Client: The target is 2-isopropylmalate synthase from Bacillota: MEITNYIYANYKHVTLDELSEKFFLSKPYLSKYIKEKSGMTFGDILKNVRMKKACTMLREGNATVESIAETVGYQNVEHFNRIFKKMYQVTPVQFRNQK

The starting nanobody, numbered sequentially, is: QVQLVETGGGLVQPGGSLRLSCTASGFLFDLLAMNWVRQAPGKGLEWLSGIKIVPGLTYYADSVKGRFTISRDNAKNTLYLQMNSLQPDDTAVYFCAKSRPGFPDRNFGLKTIDYWGQGTQVTVSS

This is the structural model for those sequences.
Amino acid sequence: MEITNYIYANYKHVTLDELSEKFFLSKPYLSKYIKEKSGMTFGDILKNVRMKKACTMLREGNATVESIAETVGYQNVEHFNRIFKKMYQVTPVQFRNQK
Amino acid sequence: QVQLVETGGGLVQPGGSLRLSCTASGFLFDLLAMNWVRQAPGKGLEWLSGIKIVPGLTYYADSVKGRFTISRDNAKNTLYLQMNSLQPDDTAVYFCAKSRPGFPDRNFGLKTIDYWGQGTQVTVSS
Repeated sequence: MEITNYIYANYKHVTLDELSEKFFLSKPYLSKYIKEKSGMTFGDILKNVRMKKACTMLREGNATVESIAETVGYQNVEHFNRIFKKMYQVTPVQFRNQK
Repeated sequence: QVQLVETGGGLVQPGGSLRLSCTASGFLFDLLAMNWVRQAPGKGLEWLSGIKIVPGLTYYADSVKGRFTISRDNAKNTLYLQMNSLQPDDTAVYFCAKSRPGFPDRNFGLKTIDYWGQGTQVTVSS
């Protein structure tokens, strides 16, 4: 709800520490609350939001894969590529070229 | 708590069409892959179709490819299965299913599923 909306709006950099400060809740409580309300861990939410945004950028523009990875919150493009391929069974370049 | 509620089952004649719906709650629907699975009388579970969180990433078992179409409406938290050219051997209970968050070891399949609906009966009478 409000916590989830904040994560969606700030997915690039948001941390449990930031949520803890923003919402006045301990990190253990937040982890449990997020899992119970969303069905996903905080880390899984971030990964999925970032990858969904990356797919949009791949389809809608000409930004490099490295630039896209950085923009959605990954410091290392090789790590981004590995996660992307594991989730979608194709590389980011292949995804872009497939329509 | 995760809830998946299937509707739209019923009796249909061979060659007919039916659209199943699954309303989801208790999780972030737009961030999780979803599946359809069926169980014919006296048979095991058969994975039919899956849809990833990115539009256009849909997958089908060979037994239904070309006849069934999976889709999702994230604004309504609803998963769909359009079933065309139904035959008596499509008679089964059809389940909506949620994939685990994170990375599956393989593509779609029964092993990726962590929550199931109660199912809806589809009967194709000859």

Consultant: All structures and binding outcomes here are computational estimates; none has been measured.

Client: In the first trial, would Val54→Leu + Phe103→Gly in the nanobody help or hurt the interaction?

Consultant: Hurt, by prediction. This lengthens a CDR2 side chain and removes an aromatic ring from CDR3. Neither version can be placed reliably on the target, so contacts offer no explanation. The start remains the working design.

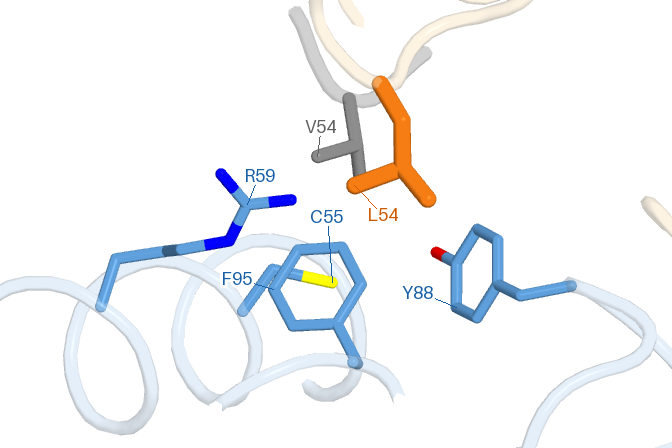
Val54→Leu, with the old side chain gray, the new one orange, and target Cys55, Arg59, Tyr88 and Phe95 blue. In every panel, a dashed line is a polar contact in that particular model; the text counts only contacts that most of the models share.

Client: Quick check on Leu31→Phe + Phe103→Thr: gain, loss, or wash?

Consultant: A predicted loss. CDR1 gains a ring while CDR3 trades one for a small polar group. The binding geometry stays uncertain, and neither substitution can be blamed alone.

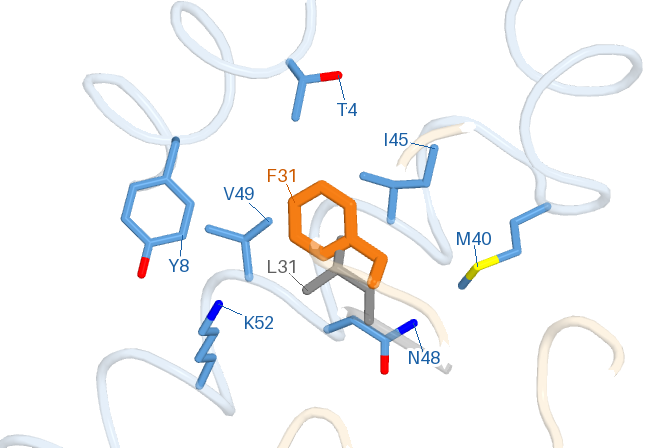
Leu31→Phe, with target residues including Tyr8, Met40, Ile45 and Val49.

Client: Is Gly26→Gln + Gly102→Glu a stronger binder than the working design, or a weaker one?

Consultant: Neither; it is expected to bind about equally. In CDR1, Gln26 only grazes target Lys37 and Ser38, while Glu102 in CDR3 finds no consistent partner. Both side chains seem to add little, and neither is kept.

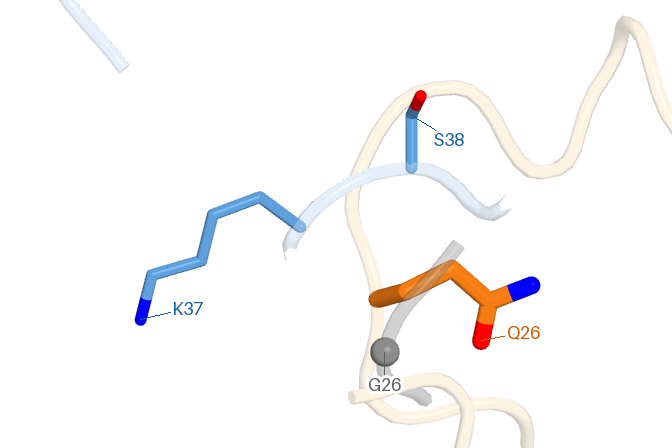
Gly26→Gln, with target Lys37 and Ser38.

Client: Would Pro55→Lys + Leu57→Tyr help or hurt?

Consultant: Hurt, the predictions say. CDR2 loses a proline's backbone restraint and gains a charge and an aromatic ring. Without a dependable pose before or after, the cause remains open.

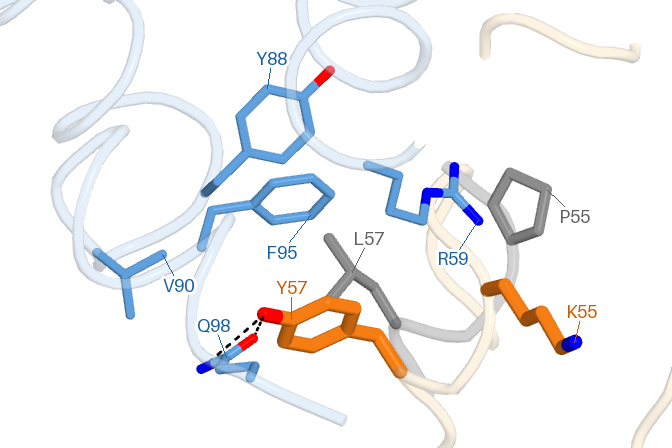
Pro55→Lys + Leu57→Tyr, with target Arg59, Tyr88, Val90, Phe95 and Gln98.

Client: Leu31→Asp: gain, loss, or wash?

Consultant: A computed loss. Replacing a hydrophobic CDR1 side chain with a short acid may remove useful packing, though neither complex is defined well enough to show it.

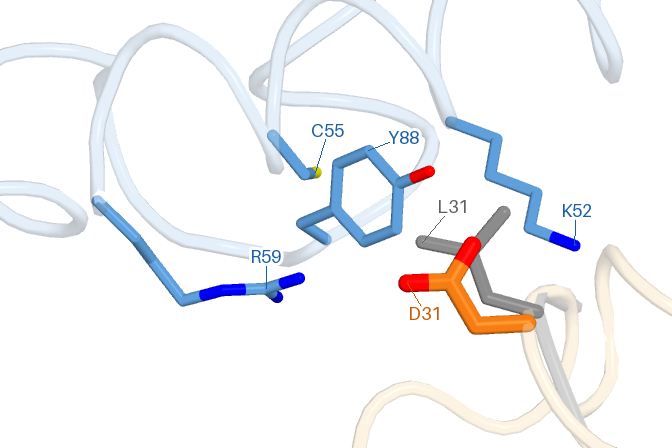
Leu31→Asp, with the old binder overlaid on the new pose beside target Lys52, Cys55, Arg59 and Tyr88.

Client: Does Pro101→His make a stronger binder or a weaker one?

Consultant: Neither; predicted binding is about the same. The nanobody's placement is unresolved with either residue at this CDR3 position, so proline stays.

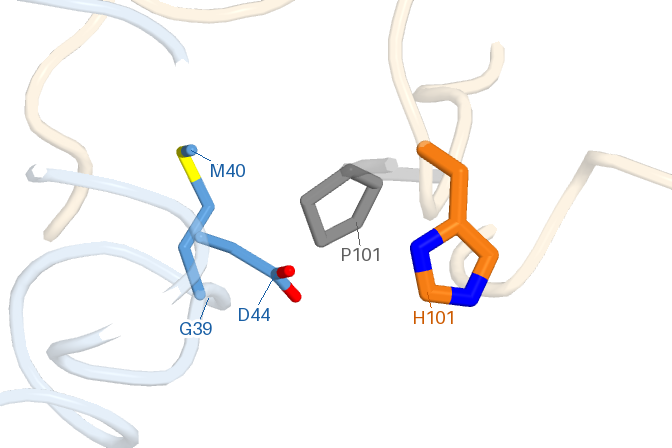
Pro101→His, with target Gly39, Met40 and Asp44.

Client: Would Gly56→Asn + Asp105→Gly help or hurt?

Consultant: Help, by prediction, and a credible pose emerges. Asn56 in CDR2 brushes target Arg59 and Lys99, while the backbone of Gly105 in CDR3 hydrogen-bonds to target Gln89. Glycine may let the loop bend into place, or shedding the charge may help, but the two substitutions' effects cannot be separated. Both enter the working design.

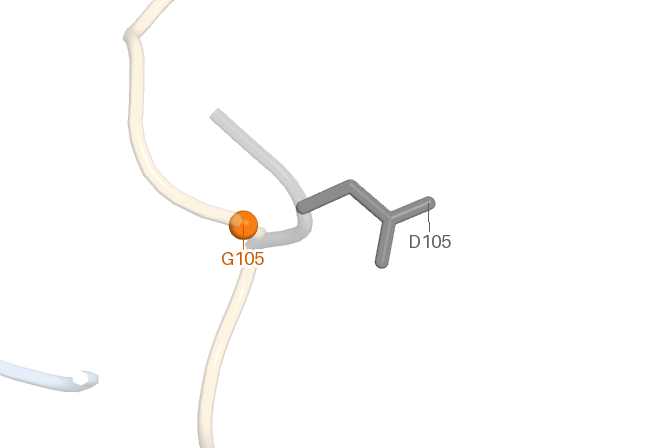
Asp105→Gly, with no target residue close enough to draw.

Client: Quick sanity check on Asp30→Lys: gain, loss, or wash?

Consultant: A large predicted loss. Asp30 in CDR1 hydrogen-bonds to target Tyr8 and forms a salt bridge with target Lys52. The variant has no reliable pose, plausibly because reversing the charge turns that attraction into repulsion.

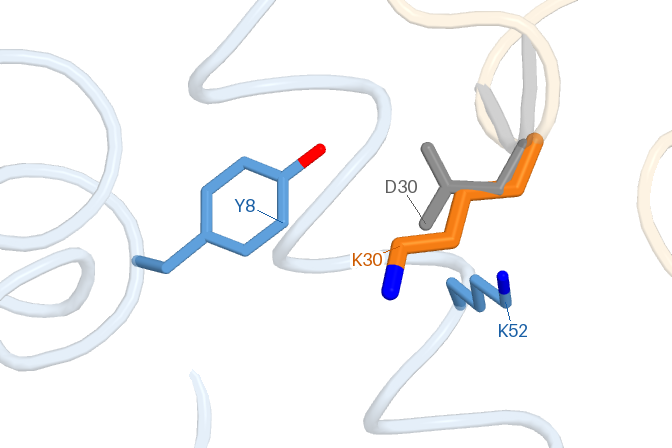
Asp30→Lys, overlaid on the earlier pose beside target Tyr8 and Lys52.

Client: Which describes Leu31→Glu + Gly105→Glu: stronger than the working design, or weaker?

Consultant: Much weaker, as modelled. Leu31 nestles against target Tyr8, Met40, Ile45, Asn48 and Val49, and Gly105 makes its backbone bond to target Gln89. With two glutamates, the placement becomes uncertain. Burying a charge in that mostly hydrophobic patch could be costly, as could losing glycine's flexibility.

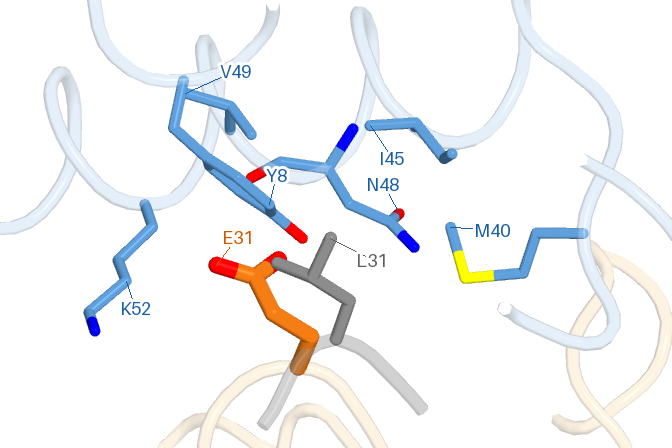
Leu31→Glu, with target Tyr8, Met40, Ile45, Asn48, Val49 and Lys52.

Client: Would the nanobody's Lys52→Gly + Asn107→Arg help or hurt?

Consultant: Help greatly, according to the predictions. In CDR2, the lysine only skims target Met87, and glycine makes no lasting contact. In CDR3, Arg107 lies against target Gln89, which asparagine hardly reaches.

Elsewhere, the backbones of nanobody Leu31 and Pro101 gain hydrogen bonds to target Asn48, and that of Pro55 gains one to target Arg59, although Leu57 loses its packing against target Phe95. The loops seem to seat better, through either substitution or both. The pair is carried forward.

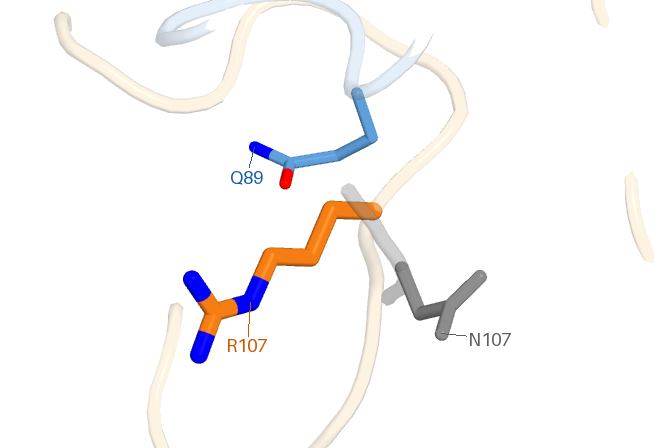
Asn107→Arg, with the old binder overlaid on the new pose beside target Gln89.

Client: Ile53→Asp: gain, loss, or wash?

Consultant: A large computed gain. Ile53 in CDR2 rests against target Lys52. Asp53 instead packs against target Tyr88 and hydrogen-bonds to it, while nanobody Val54 takes up packing against that lysine. A carboxylate can accept a hydrogen bond from a tyrosine hydroxyl, which isoleucine's side chain cannot, and that probably contributes. Asp53 joins the working design.

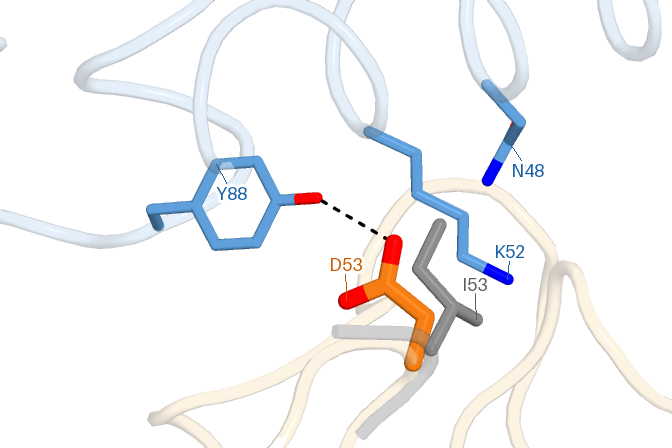
Ile53→Asp, with target Asn48, Lys52 and Tyr88.

Client: Is Leu28→Phe + Asp30→Leu stronger or weaker than that design?

Consultant: Far weaker, by prediction. Leu28 in CDR1 fits among target Thr4, Tyr8, Ser38, Met40 and Ile45, with a backbone-to-backbone hydrogen bond to Ser38. Asp30 holds target Tyr8 and Lys52, now also bonding to the lysine through its backbone. The variant has no trustworthy pose. Phenylalanine may crowd the first site, and leucine cannot form the salt bridge.

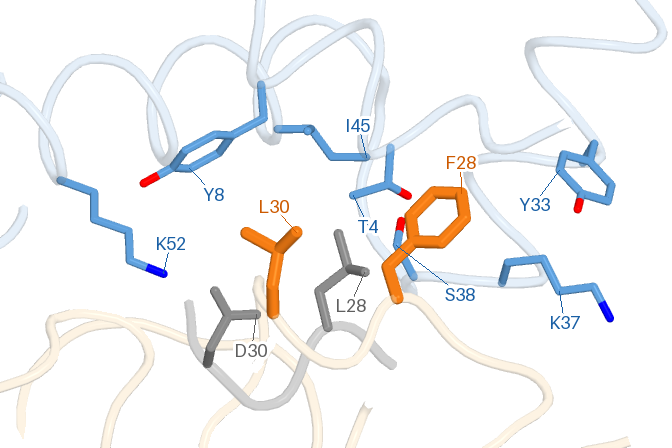
Leu28→Phe + Asp30→Leu, with target residues including Thr4, Tyr8, Ser38, Ile45 and Lys52.

Client: Would Pro101→Tyr help or hurt?

Consultant: Hurt badly, in the model. Pro101 sits against target Met40 and Asp44, its backbone bonded to Asn48. Tyr101 lies against target Met87 instead. Nanobody Leu31, Asp53 and Pro104 lose packing against target Met40, Tyr88 and Met87, respectively. New contacts, from Asp53 to target Lys52 and Phe103 to target Tyr88, apparently fail to compensate. The bulky ring seems to rearrange the interface; histidine's earlier neutral result may reflect a design with no settled fit to disturb.

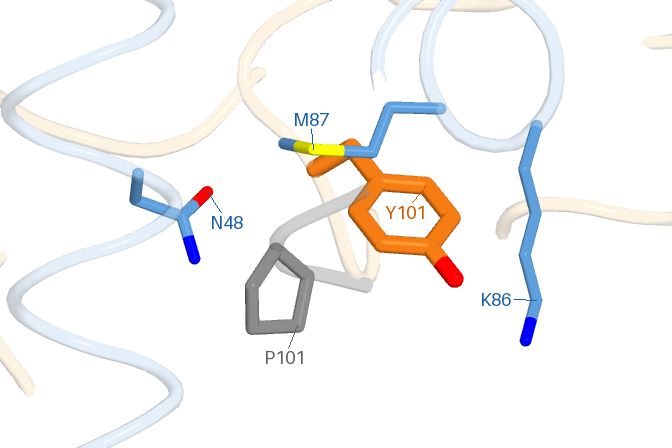
Pro101→Tyr, with the old binder overlaid on the new pose beside target Asn48, Lys86 and Met87.

Client: Leu31→Glu on its own: gain, loss, or wash?

Consultant: A large predicted loss. Leu31 contacts target Tyr8, Met40, Asn48 and Val49, whereas glutamate leaves the pose unresolved. Here the substitution is isolated and, like the aspartate trial, suggests that this patch tolerates an acid poorly.

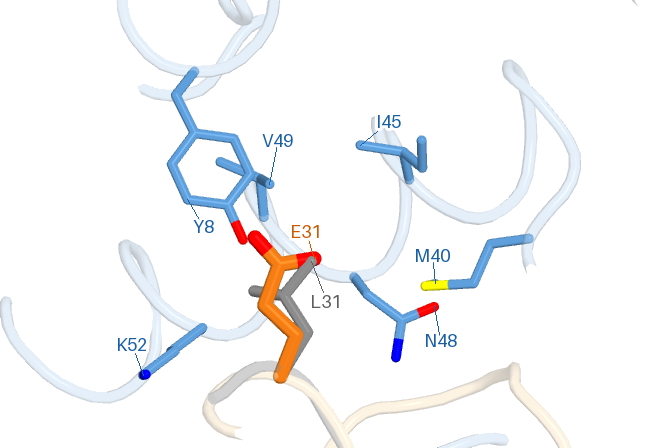
Leu31→Glu, overlaid on the earlier pose near target residues including Tyr8, Met40, Asn48 and Val49.

Client: Does Leu31→Ile + Gly105→Trp give a stronger binder or a weaker one?

Consultant: A much weaker one is predicted. Leu31 occupies its hydrophobic patch and Gly105 lightly touches target Met87, Tyr88 and Gln89, but the variant cannot be placed with confidence. Isoleucine branches nearer the backbone and may fit poorly, or tryptophan may be too large for the loop. This trial cannot tell which.

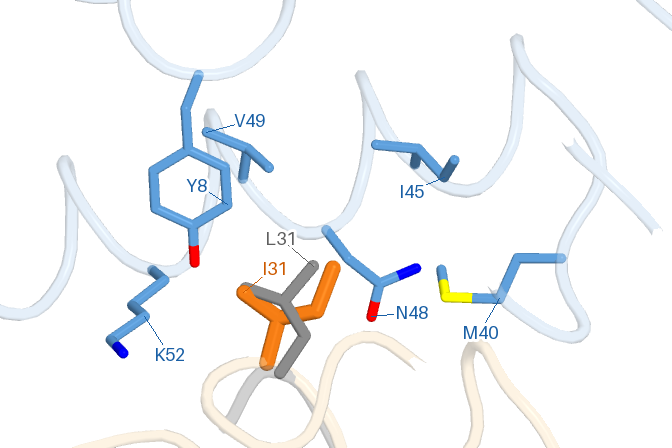
Leu31→Ile, with target Tyr8, Met40, Ile45, Asn48, Val49 and Lys52.

Client: Would Pro101→Ser + Arg106→Val help or hurt?

Consultant: Hurt greatly, as computed. Ser101 abandons proline's partners to pack against target Met87 and hydrogen-bond to its backbone. Arg106, also in CDR3, lies along target Tyr88 and Val90 and bonds to the Tyr88 backbone; the shorter valine has no stable contact.

Nanobody Phe103 picks up target Tyr88 and Gln89, but Val54 loses packing against target Lys52, and Pro104 against target Met87 and Tyr88. Both proline's rigidity and arginine's reach may matter.

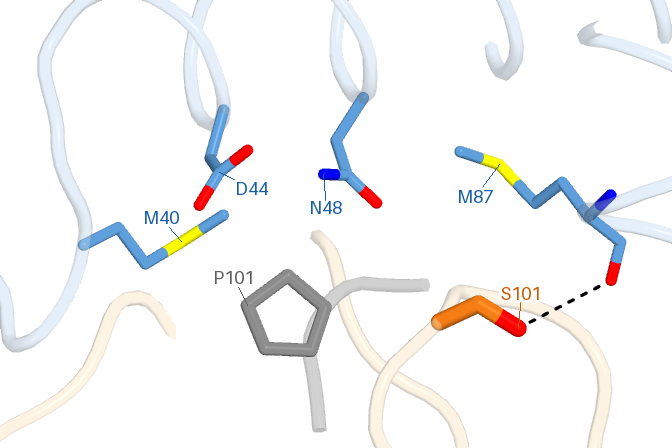
Pro101→Ser, with target Met40, Asp44, Asn48 and Met87.

Client: Quick check on Asp30→Tyr + Arg106→Lys: gain, loss, or wash?

Consultant: A large modelled loss. Tyr30 leans on target Tyr8 without aspartate's hydrogen bonds or salt bridge. Lys106 keeps the positive charge but only grazes target Tyr88 and Gln89. Nanobody Asp53 gains a backbone bond to target Lys52, yet Arg107 loses one to target Gln89, and Leu28 and Leu31 lose packing against target Thr4 and Tyr8, respectively. Either substitution could be responsible.

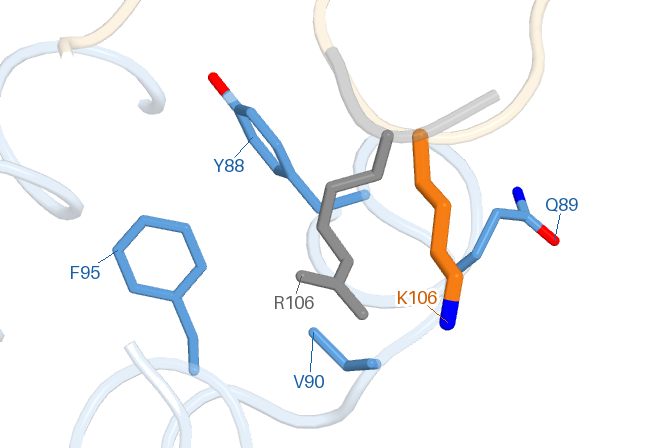
Arg106→Lys, with target Tyr88, Gln89, Val90 and Phe95.

Client: Is Leu28→Asp stronger than the working design, or weaker?

Consultant: Far weaker, by prediction. Leucine's fit among target Thr4, Tyr8, Ser38, Met40 and Ile45 gives way to an uncertain pose. A short, charged side chain probably cannot cover that largely nonpolar surface.

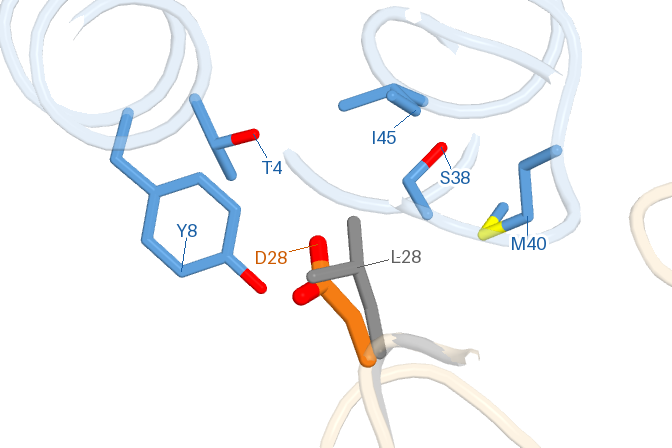
Leu28→Asp, overlaid on the earlier pose beside target Thr4, Tyr8, Ser38, Met40 and Ile45.

Client: Which design comes out best overall?

Consultant: The one carrying Lys52→Gly + Ile53→Asp + Gly56→Asn + Asp105→Gly + Asn107→Arg. It has a confidently modelled interface and is predicted to bind far better than the start.

Its sequence is: QVQLVETGGGLVQPGGSLRLSCTASGFLFDLLAMNWVRQAPGKGLEWLSGIGDVPNLTYYADSVKGRFTISRDNAKNTLYLQMNSLQPDDTAVYFCAKSRPGFPGRRFGLKTIDYWGQGTQVTVSS

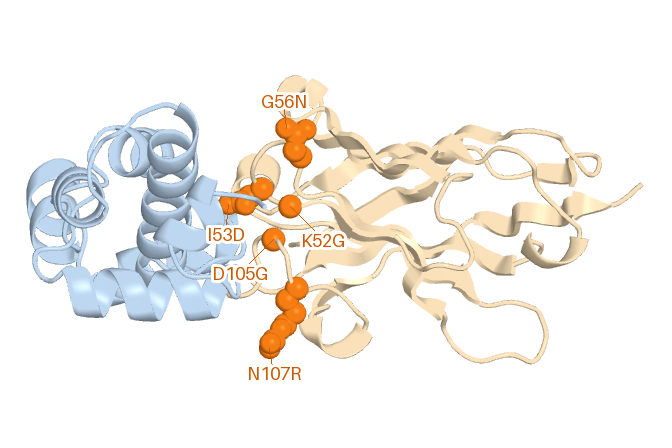
The final complex, with the target pale blue, the nanobody pale orange and side chains differing from the start as orange spheres.

Client: What does this target want from a binder?

Consultant: In CDR1, the predictions favor leucines at 28 and 31 against the hydrophobic surface around target Tyr8 and Met40, with the acidic Asp30 linking target Tyr8 and Lys52.

In CDR2, they favor a small hydrogen-bond acceptor, Asp53, facing target Tyr88, the only gain isolated to one substitution. Val54, Pro55 and Leu57 add contacts along target Lys52, Cys55, Arg59 and Tyr88.

In CDR3, they favor compact Pro101 by target Met40, Asp44 and Asn48, and long arginines at 106 and 107 along target Tyr88, Gln89 and Val90, with Pro104 packing nearby. The nanobody's Gly52, Asn56, Gly105 and Arg107 are supported only as members of pairs, and Arg106 is never changed alone.

They disfavor acids at nanobody positions 28 and 31, a positive charge at 30 and tyrosine at 101. Larger residues at 105 and replacements for Arg106 also look risky, though that evidence comes from combined substitutions.